# Nanobody mutations at the surface of ribosomal protein bS20

The surface covered by the nanobody lies on small ribosomal subunit protein bS20 from Chloroflexota. It comprises an acidic loop, the helices on either side of it, and the end of the C-terminal helix. All structures are computed, and each effect reported here reflects a prediction of interface quality rather than a measurement.

Target sequence: MPAEKAHRRSKTKQLHNHSIMSETRTIVSAAKKAIASDEDTEQVQSLVNKAVQQLDKVAGKKLMHKNTAARSKSRLIASAKSATK

Starting nanobody: QVQLQESGGGLVQPGGSLRLSCAASGRSISDAAMGWFRQAPGKGREFVASIISIFGAIDYTDSVKGRFTISRDNAKNTMYLQMNNLKPEDTATYYCARIRGLRNVRSVESVDHWGQGTQVTVSS

Folding the sequences together gives this model.
Amino acid sequence: MPAEKAHRRSKTKQLHNHSIMSETRTIVSAAKKAIASDEDTEQVQSLVNKAVQQLDKVAGKKLMHKNTAARSKSRLIASAKSATK
Amino acid sequence: QVQLQESGGGLVQPGGSLRLSCAASGRSISDAAMGWFRQAPGKGREFVASIISIFGAIDYTDSVKGRFTISRDNAKNTMYLQMNNLKPEDTATYYCARIRGLRNVRSVESVDHWGQGTQVTVSS
Repeated sequence: MPAEKAHRRSKTKQLHNHSIMSETRTIVSAAKKAIASDEDTEQVQSLVNKAVQQLDKVAGKKLMHKNTAARSKSRLIASAKSATK
Repeated sequence: QVQLQESGGGLVQPGGSLRLSCAASGRSISDAAMGWFRQAPGKGREFVASIISIFGAIDYTDSVKGRFTISRDNAKNTMYLQMNNLKPEDTATYYCARIRGLRNVRSVESVDHWGQGTQVTVSS
């Protein structure tokens, strides 16, 4: 009984973490699409800020390595800069 | 809706300076791309300078580089254009503009809101 309960809680945690990472990919993708589609600058800034905050969150939870999160943020900002040319 | 009100234009001798202000109301400019355009008599509006909030990117038309400085004060919801070493060819009506999107920021077609304009005259 105790071992089965602990296993069930660990599985619930794994599913939750997968959901957070799936959400993270969706948020980052939305920011990239906004940059590519020349959406309003207020909307682009909101989506980029949301993506940066989410990347920091998942790195803080150790669901993503901090170096991976840093590269993703840097690439997103560089993409936005390139769009202004 | 955003409303844009320019001020600070006037008559100045060559080599002189003016500072234009663009006070915005109705919406914050802190998250917007903003710019200055100018129109000489009988000509179309042309790009002068832009500032993009996302990462503070600043751009100038070649003829004003080193002489003009765009800035903004988000607390006052106001954009500025400091114009130094003014030349007769800088004579124009200067317009504050809100620019939609990140691309084609120099194009008048990318402007979704204009101010009423302020006259700058550089004459000896």

Numbering is sequential along each chain and follows no antibody scheme. Mutations are always in the binder, and each variant is built on and compared with the baseline, the best design up to that point.

Initially, the binder's CDR1 loop meets target Thr41, Glu42 and Gln45. CDR2 lies against target Val44, Gln45, Ala80, Lys81 and Thr84, while CDR3 reaches from target Asp40 and Glu42 to Ala36, Ala83 and Thr84.

## 1. Arg98Tyr

Arg98Tyr in CDR3 is computed to be unfavorable. The arginine forms salt bridges with target Asp40 and Glu42, and without it the model cannot place the binder reliably. A neutral ring is probably a poor substitute for positive charge between these carboxylates.

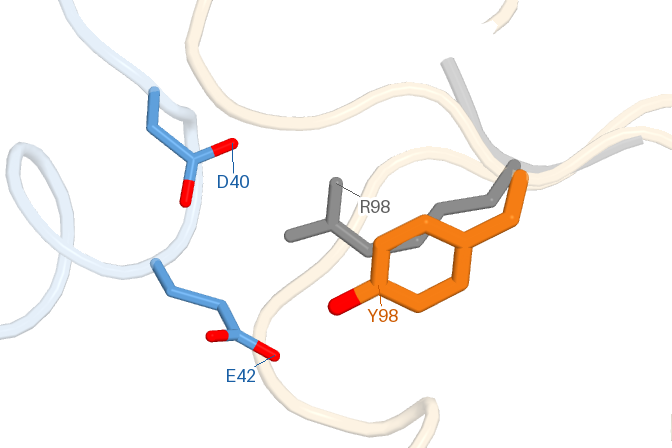
Arg98Tyr overlaid on the baseline pose near target Asp40 and Glu42, with the old side chain gray, the new one orange and target residues blue. Only one of the repeated predictions is pictured each time, with dashes for its possible hydrogen bonds; a bond that most other predictions lack is treated as absent in the text.

## 2. Ser53Trp and Leu102Arg

Together, Ser53Trp in CDR2 and Leu102Arg in CDR3 are computed to be unfavorable. Ser53 hydrogen-bonds to target Gln45, and Leu102 rests on target Thr41, Ala83 and Thr84. Both replacements are larger, but their placement is uncertain, so neither can be singled out.

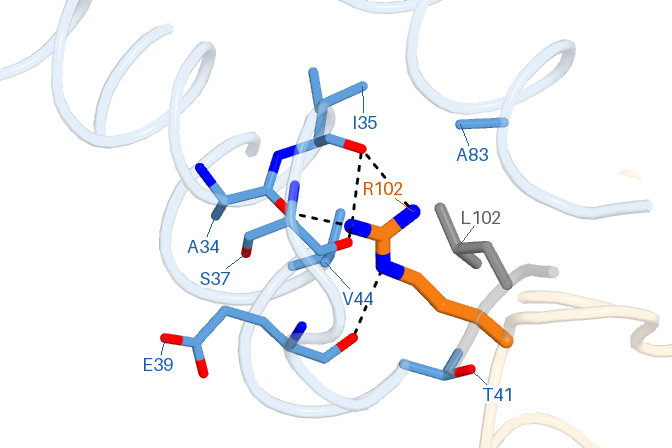
Leu102Arg with target Ala34, Ile35, Ser37, Glu39, Thr41, Val44 and Ala83.

## 3. Ala33Pro and Ser53Thr

The computed effect of Ala33Pro with Ser53Thr is unfavorable. Ala33 in CDR1 contacts target Thr41 through packing and a backbone hydrogen bond. Proline lacks an amide hydrogen and restricts the backbone, which may disturb this contact. Threonine retains a hydroxyl for target Gln45, but no dependable pose shows whether it is used.

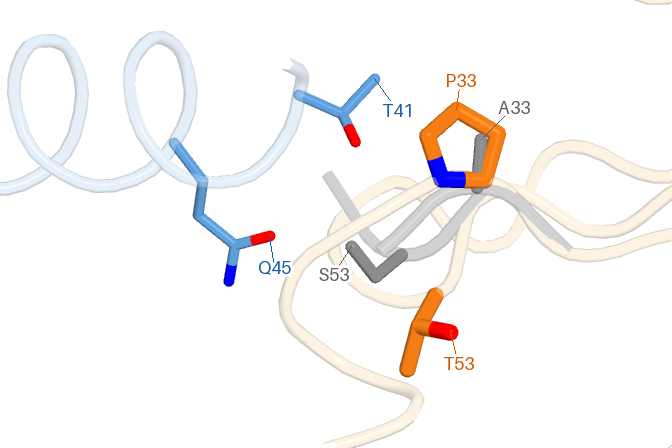
Ala33Pro and Ser53Thr overlaid on the baseline pose near target Thr41 and Gln45.

## 4. Ser53Trp and Phe55Tyr

Ser53Trp with Phe55Tyr is computed to be roughly neutral. Position 53 trades its hydrogen bond to target Gln45 for packing against Asn49, and the ring at 55 moves from target Ala80 and Lys81 to Ile77. Binder Ala32 and Arg100 gain backbone hydrogen bonds to target Gln45 and Thr41, respectively. Gains and losses appear to cancel, and the baseline is retained.

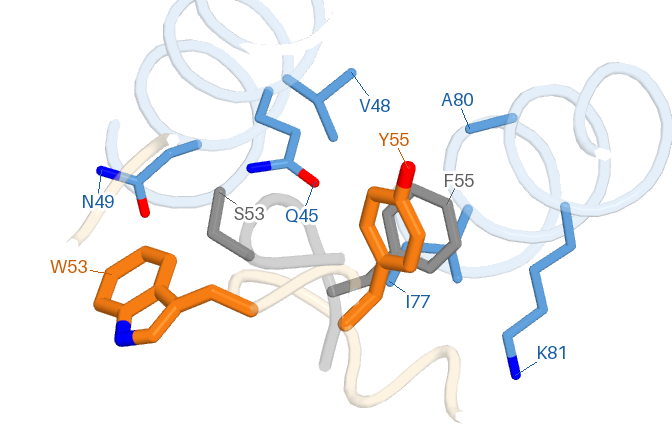
Phe55Tyr and Ser53Trp near target Gln45, Asn49, Ile77, Ala80 and Lys81, with the old binder overlaid on the new pose.

## 5. Phe55Tyr, Leu102Arg and Arg103Phe

Combining Phe55Tyr, Leu102Arg and Arg103Phe is computed to be unfavorable. Phenylalanine cannot reproduce the hydrogen bond from Arg103 to the backbone of target Ala36, and the other mutations alter side chains lying against the target's C-terminal end. The resulting arrangement is too uncertain to separate their effects.

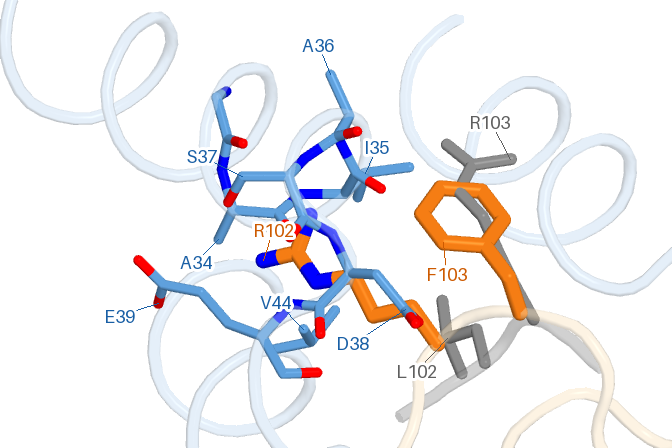
Leu102Arg and Arg103Phe overlaid on the baseline pose beside target Lys33 through Glu39 and Val44.

## 6. Arg100Gln

On its own, Arg100Gln in CDR3 is computed to be unfavorable. Arg100 only grazes target Asp40, yet the variant has no well-defined pose. Direct contacts explain little here, although positive charge near the acidic loop may help orient the binder.

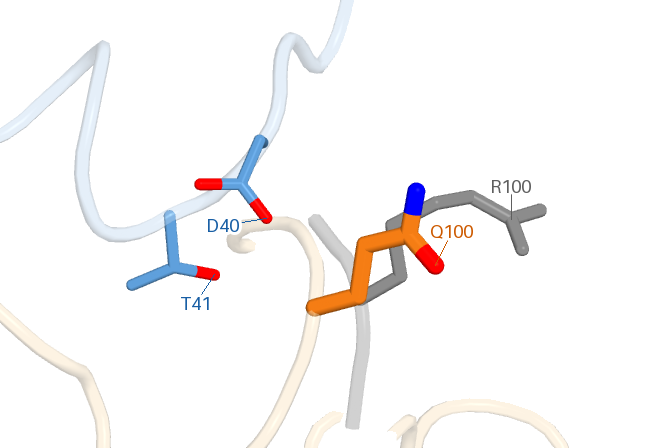
Arg100Gln near target Asp40 and Thr41.

## 7. Asp31Met, Ser53Trp and Leu102Arg

Asp31Met, Ser53Trp and Leu102Arg are jointly computed to be favorable, and all three enter the baseline. Asp31 lies against target Glu42 and Gln45, whereas Met31 packs against Asn49 and hydrogen-bonds to Gln45 through its backbone. Trp53 spreads across target Val44, Gln45, Ala80, Lys81 and Thr84, bridging two helices.

Arg102 hydrogen-bonds to the backbone of target Ala34, Ile35, Ser37 and Glu39, where a helix ends and exposed carbonyls suit a guanidinium group. Its own backbone pairs with that of target Lys85. Binder Arg100 and Arg103 gain salt bridges to target Asp40 and Asp38, respectively, while Arg98 loses its bridge to Asp40.

Only Asp31Met distinguishes this variant from variant 2. Removing a negative charge beside target Glu42 may allow the two larger side chains to settle.

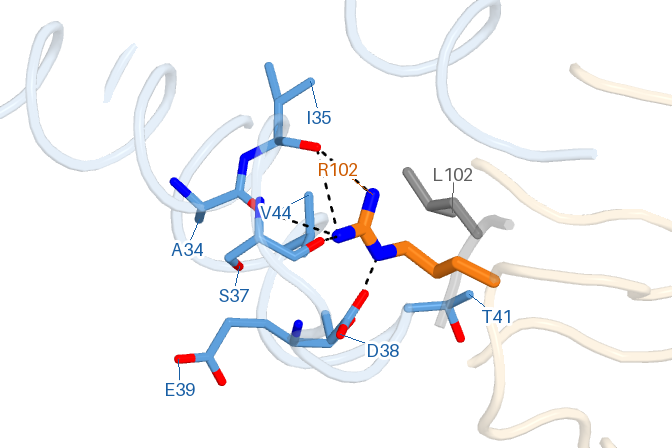
Leu102Arg with target Ala34, Ile35, Ser37, Asp38, Glu39, Thr41 and Val44.

## 8. Ile52Thr and Ile54Leu

Ile52Thr with Ile54Leu is computed to be strongly unfavorable. Both CDR2 isoleucines make backbone hydrogen bonds to target Gln45, and Ile54 also packs against Gln45 and Asn49. No reliable pose remains, suggesting that side-chain shape at one or both positions helps hold the loop in place.

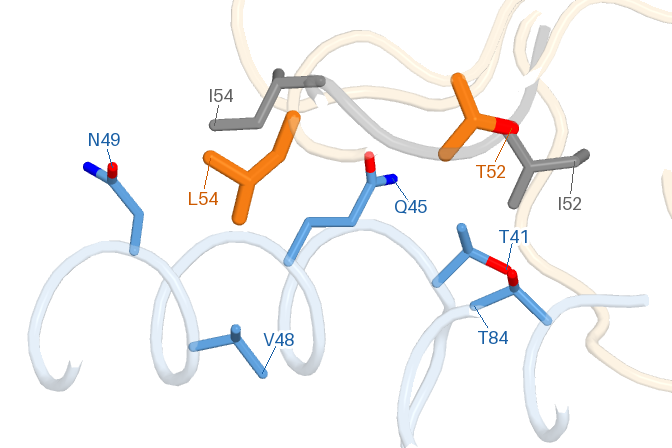
Ile54Leu and Ile52Thr near target Thr41, Gln45, Val48, Asn49 and Thr84.

## 9. Phe55Tyr and Ala57Leu

The pair Phe55Tyr and Ala57Leu is computed to be favorable and is carried forward. The ring at 55 shifts from target Val48 and Ile77 to Gln45, Ala80 and Lys81, keeping its backbone hydrogen bond to Lys81. Ala57 touches target Lys81, while the longer leucine reaches Thr84. Better coverage of the C-terminal end may outweigh the contacts binder Arg102 loses with target Glu39 and Asp40, though neither mutation can be credited alone.

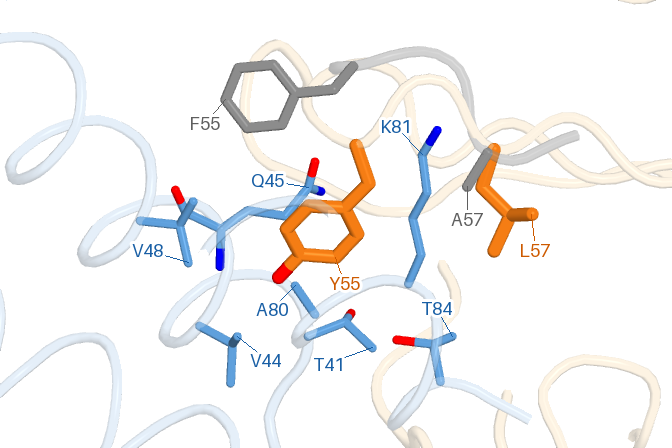
Phe55Tyr and Ala57Leu near target Gln45, Val48, Ala80, Lys81 and Thr84.

## 10. Tyr55Phe, Gly56Asn and Leu57Val

For Tyr55Phe, Gly56Asn and Leu57Val together, the computed effect is unfavorable. Phe55 moves to target Val52 and Ile77 and lacks the backbone hydrogen bond to Lys81. Asn56 finds no consistent partner where glycine brushes target Lys81, and Val57 contacts Lys81 instead of Thr84. Binder Trp53 gains contacts, but apparently too little to offset the rearranged loop.

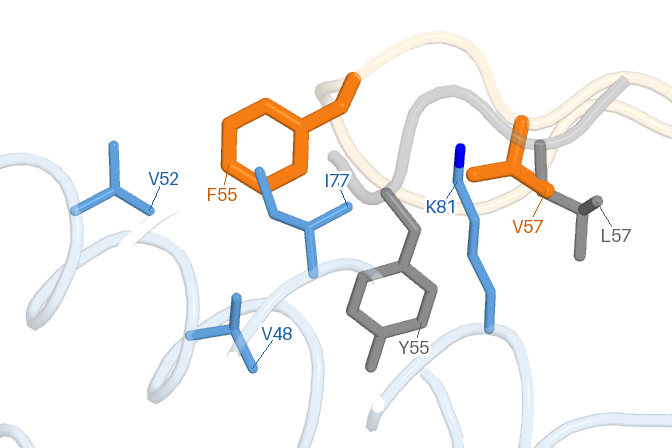
Tyr55Phe and Leu57Val near target Val48, Val52, Ile77 and Lys81, with the old binder overlaid on the new pose.

## 11. Met31Thr and Tyr55Asn

Met31Thr plus Tyr55Asn is computed to be highly unfavorable, leaving the binder's position unresolved. Met31 packs against target Glu42 and Asn49, and Tyr55 against Gln45, Ala80 and Lys81. The shorter, polar replacements probably cover these helical surfaces less well.

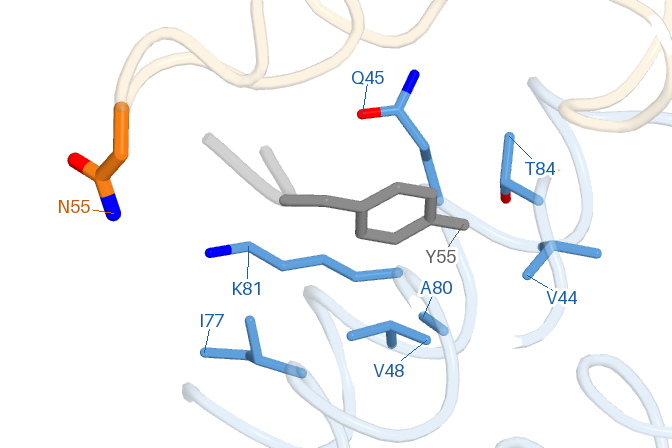
Tyr55Asn overlaid on the baseline pose near target Gln45, Val48, Ile77, Ala80 and Lys81.

## 12. Ala32Asn, Leu57Tyr and Arg100Gly

As a set, Ala32Asn, Leu57Tyr and Arg100Gly are computed to be strongly unfavorable. Arg100 now has a salt bridge to target Asp40 and backbone hydrogen bonds to Thr41, and glycine removes the charge while loosening the backbone. The other mutations add bulk near target Glu42 and Gln45 (position 32) and Thr84 (position 57). With no trustworthy pose, any of the three may contribute.

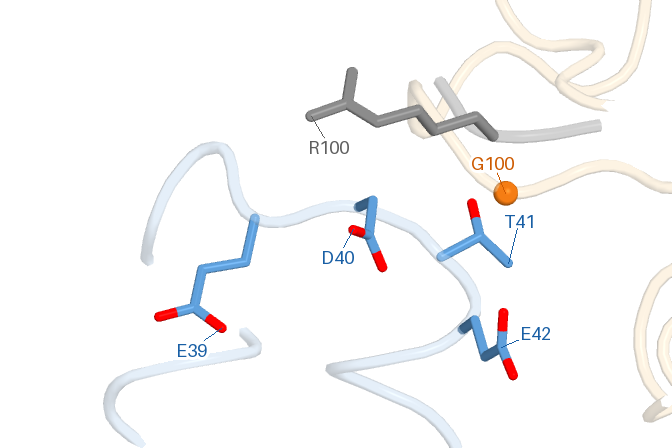
Arg100Gly beside target Glu39, Asp40, Thr41 and Glu42.

## 13. Ala32Thr, Arg98Tyr and Arg100Lys

A large unfavorable effect is computed for Ala32Thr, Arg98Tyr and Arg100Lys, and the model settles on no clear pose. Tyrosine cannot keep the salt bridge from Arg98 to target Glu42, consistent with variant 1. Lysine preserves the charge near target Asp40, and threonine enlarges position 32 beside target Gln45, but neither is tested separately.

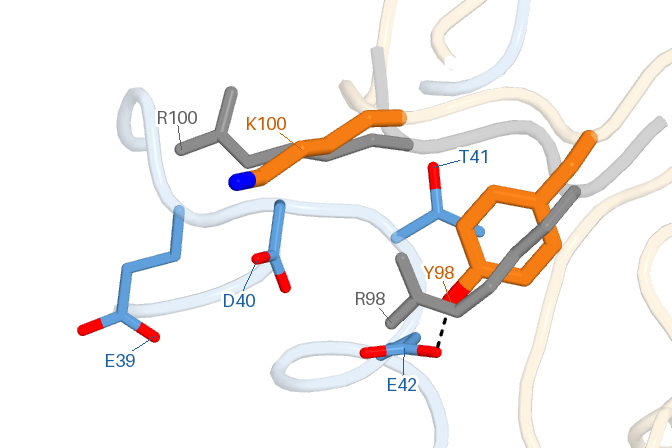
Arg100Lys and Arg98Tyr beside target Glu39, Asp40, Thr41 and Glu42.

## 14. Gly101Ser

Gly101Ser in CDR3 is computed to be favorable and joins the baseline. Serine, like glycine, makes only marginal contact with target Thr41. However, neighboring Arg102 gains hydrogen bonds to target Thr41 and the Glu39 backbone, and binder Ile52 now packs against target Thr84. The benefit is probably indirect, perhaps arising from a less flexible loop.

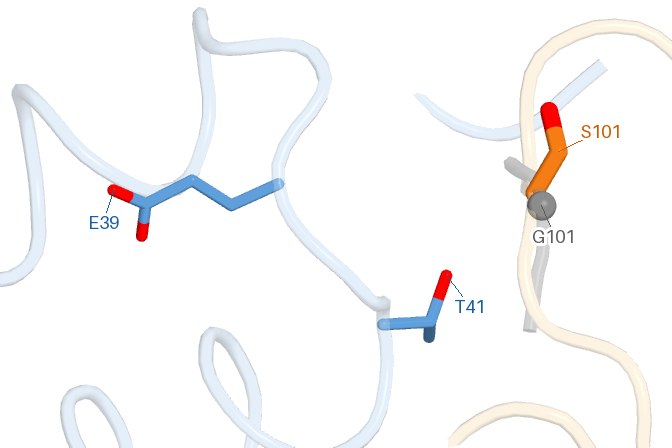
Gly101Ser near target Glu39 and Thr41.

## 15. Met31Leu and Ser101Tyr

Met31Leu with Ser101Tyr is computed to be unfavorable. Leu31 keeps the backbone hydrogen bond to target Gln45 but packs against Ser46 instead of Gln45 and Asn49, while Tyr101 reaches target Glu39. Binder Ile52 loses its hydrogen bond to target Gln45, and Trp53 leaves target Val44. One or both mutations seem to shift CDR2 out of its previous fit.

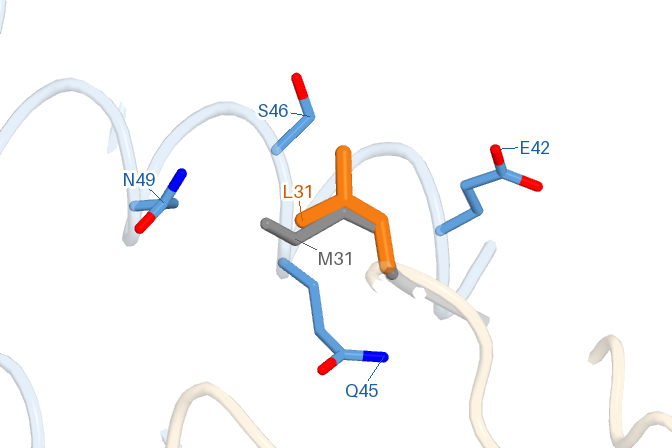
Met31Leu near target Glu42, Gln45, Ser46 and Asn49.

## 16. Ser28Leu, Tyr55Gln and Arg98His

The combination of Ser28Leu, Tyr55Gln and Arg98His is computed to be very unfavorable and yields no credible pose. In this baseline, Tyr55 hydrogen-bonds to target Asn49 and packs against Val52 and Ile77, a surface that probably suits a ring better than glutamine. Histidine, short and mostly neutral, is unlikely to replace the Arg98 salt bridges to target Asp40 and Glu42. Ser28 has little contact beyond grazing target Glu42.

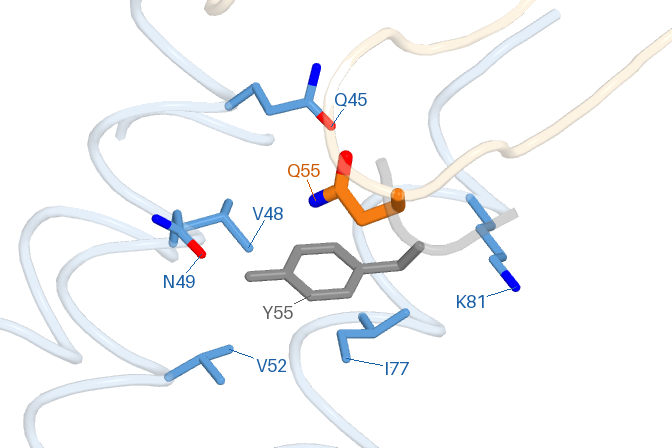
Tyr55Gln overlaid on the baseline pose near target Asn49, Val52, Ile77 and Lys81.

## 17. Arg27Gly

In CDR1, Arg27Gly is computed to be unfavorable. The salt bridge to target Glu42 disappears, and glycine makes no lasting contact. Binder Arg100 takes over the bridge to target Asp40 from Arg98, while binder Ile52 and Arg102 lose hydrogen bonds to target Gln45 and Thr41, respectively. Arg27 therefore appears to steady more than its own contact.

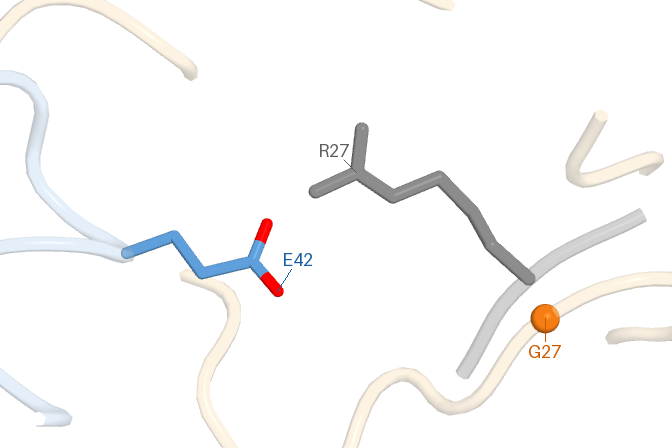
Arg27Gly beside target Glu42.

## 18. Ala32Leu

The single mutation Ala32Leu is computed to be strongly unfavorable. Alanine lightly touches target Glu42 and Gln45, whereas Leu32 packs against Glu42 and makes a backbone hydrogen bond to Gln45. Meanwhile, binder Ile52 loses its hydrogen bond to target Gln45, and Trp53 loses packing against target Val44 and Gln45. The extra bulk probably displaces more valuable contacts, in keeping with the asparagine and threonine variants.

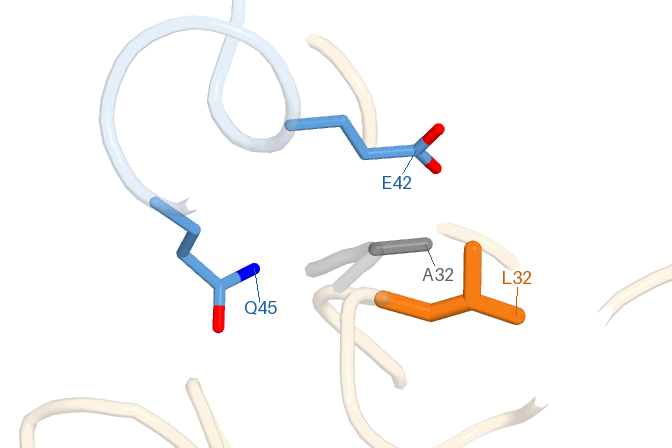
Ala32Leu near target Glu42 and Gln45.

## Final design and target preferences

The best design is variant 14, which carries Asp31Met, Ser53Trp, Phe55Tyr, Ala57Leu, Gly101Ser and Leu102Arg. It is computed to be far more favorable than the starting nanobody, and its interface is predicted with moderate confidence.

Final sequence: QVQLQESGGGLVQPGGSLRLSCAASGRSISMAAMGWFRQAPGKGREFVASIIWIYGLIDYTDSVKGRFTISRDNAKNTMYLQMNNLKPEDTATYYCARIRSRRNVRSVESVDHWGQGTQVTVSS

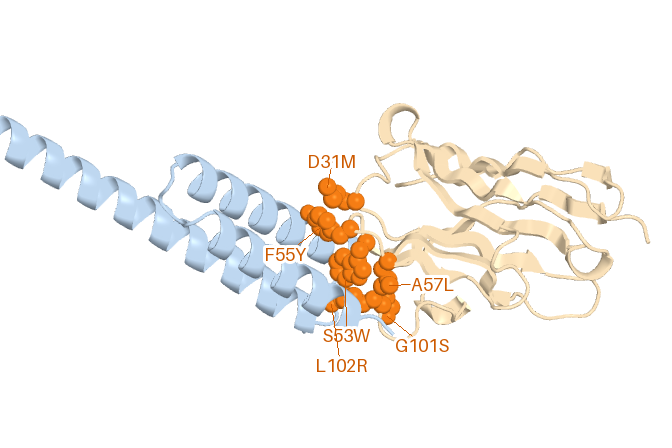
The final complex, with the target pale blue, the binder pale orange and side chains that differ from the start shown as orange spheres.

Along the acidic loop and the start of the following helix, the predictions favor arginines on the binder. Arg27 and Arg98 engage target Glu42, Arg98 and Arg100 meet Asp40, and Arg103 pairs with Asp38. Arg102 supplies hydrogen bonds to the target backbone between Ala34 and Glu39, with a small serine favored beside it at 101.

Across the helices, the predictions favor hydrophobic and aromatic side chains, although these preferences come from combined mutations. Binder Trp53 spans target Val44, Gln45, Ala80 and Lys81, Tyr55 offers a ring and a hydroxyl near target Ile77 and Asn49, and Leu57 covers target Lys81 and Thr84. Binder Met31, Ile52 and Ile54 hold target Gln45 through their backbones.

The predictions argue against removing the arginines at binder positions 27, 98 and 100, keeping an acid at 31 alongside Trp53 and Arg102, enlarging Ala32, and probably placing a nonaromatic polar residue at 55. They favor preserving the fit around target Gln45 over adding a contact that disturbs it.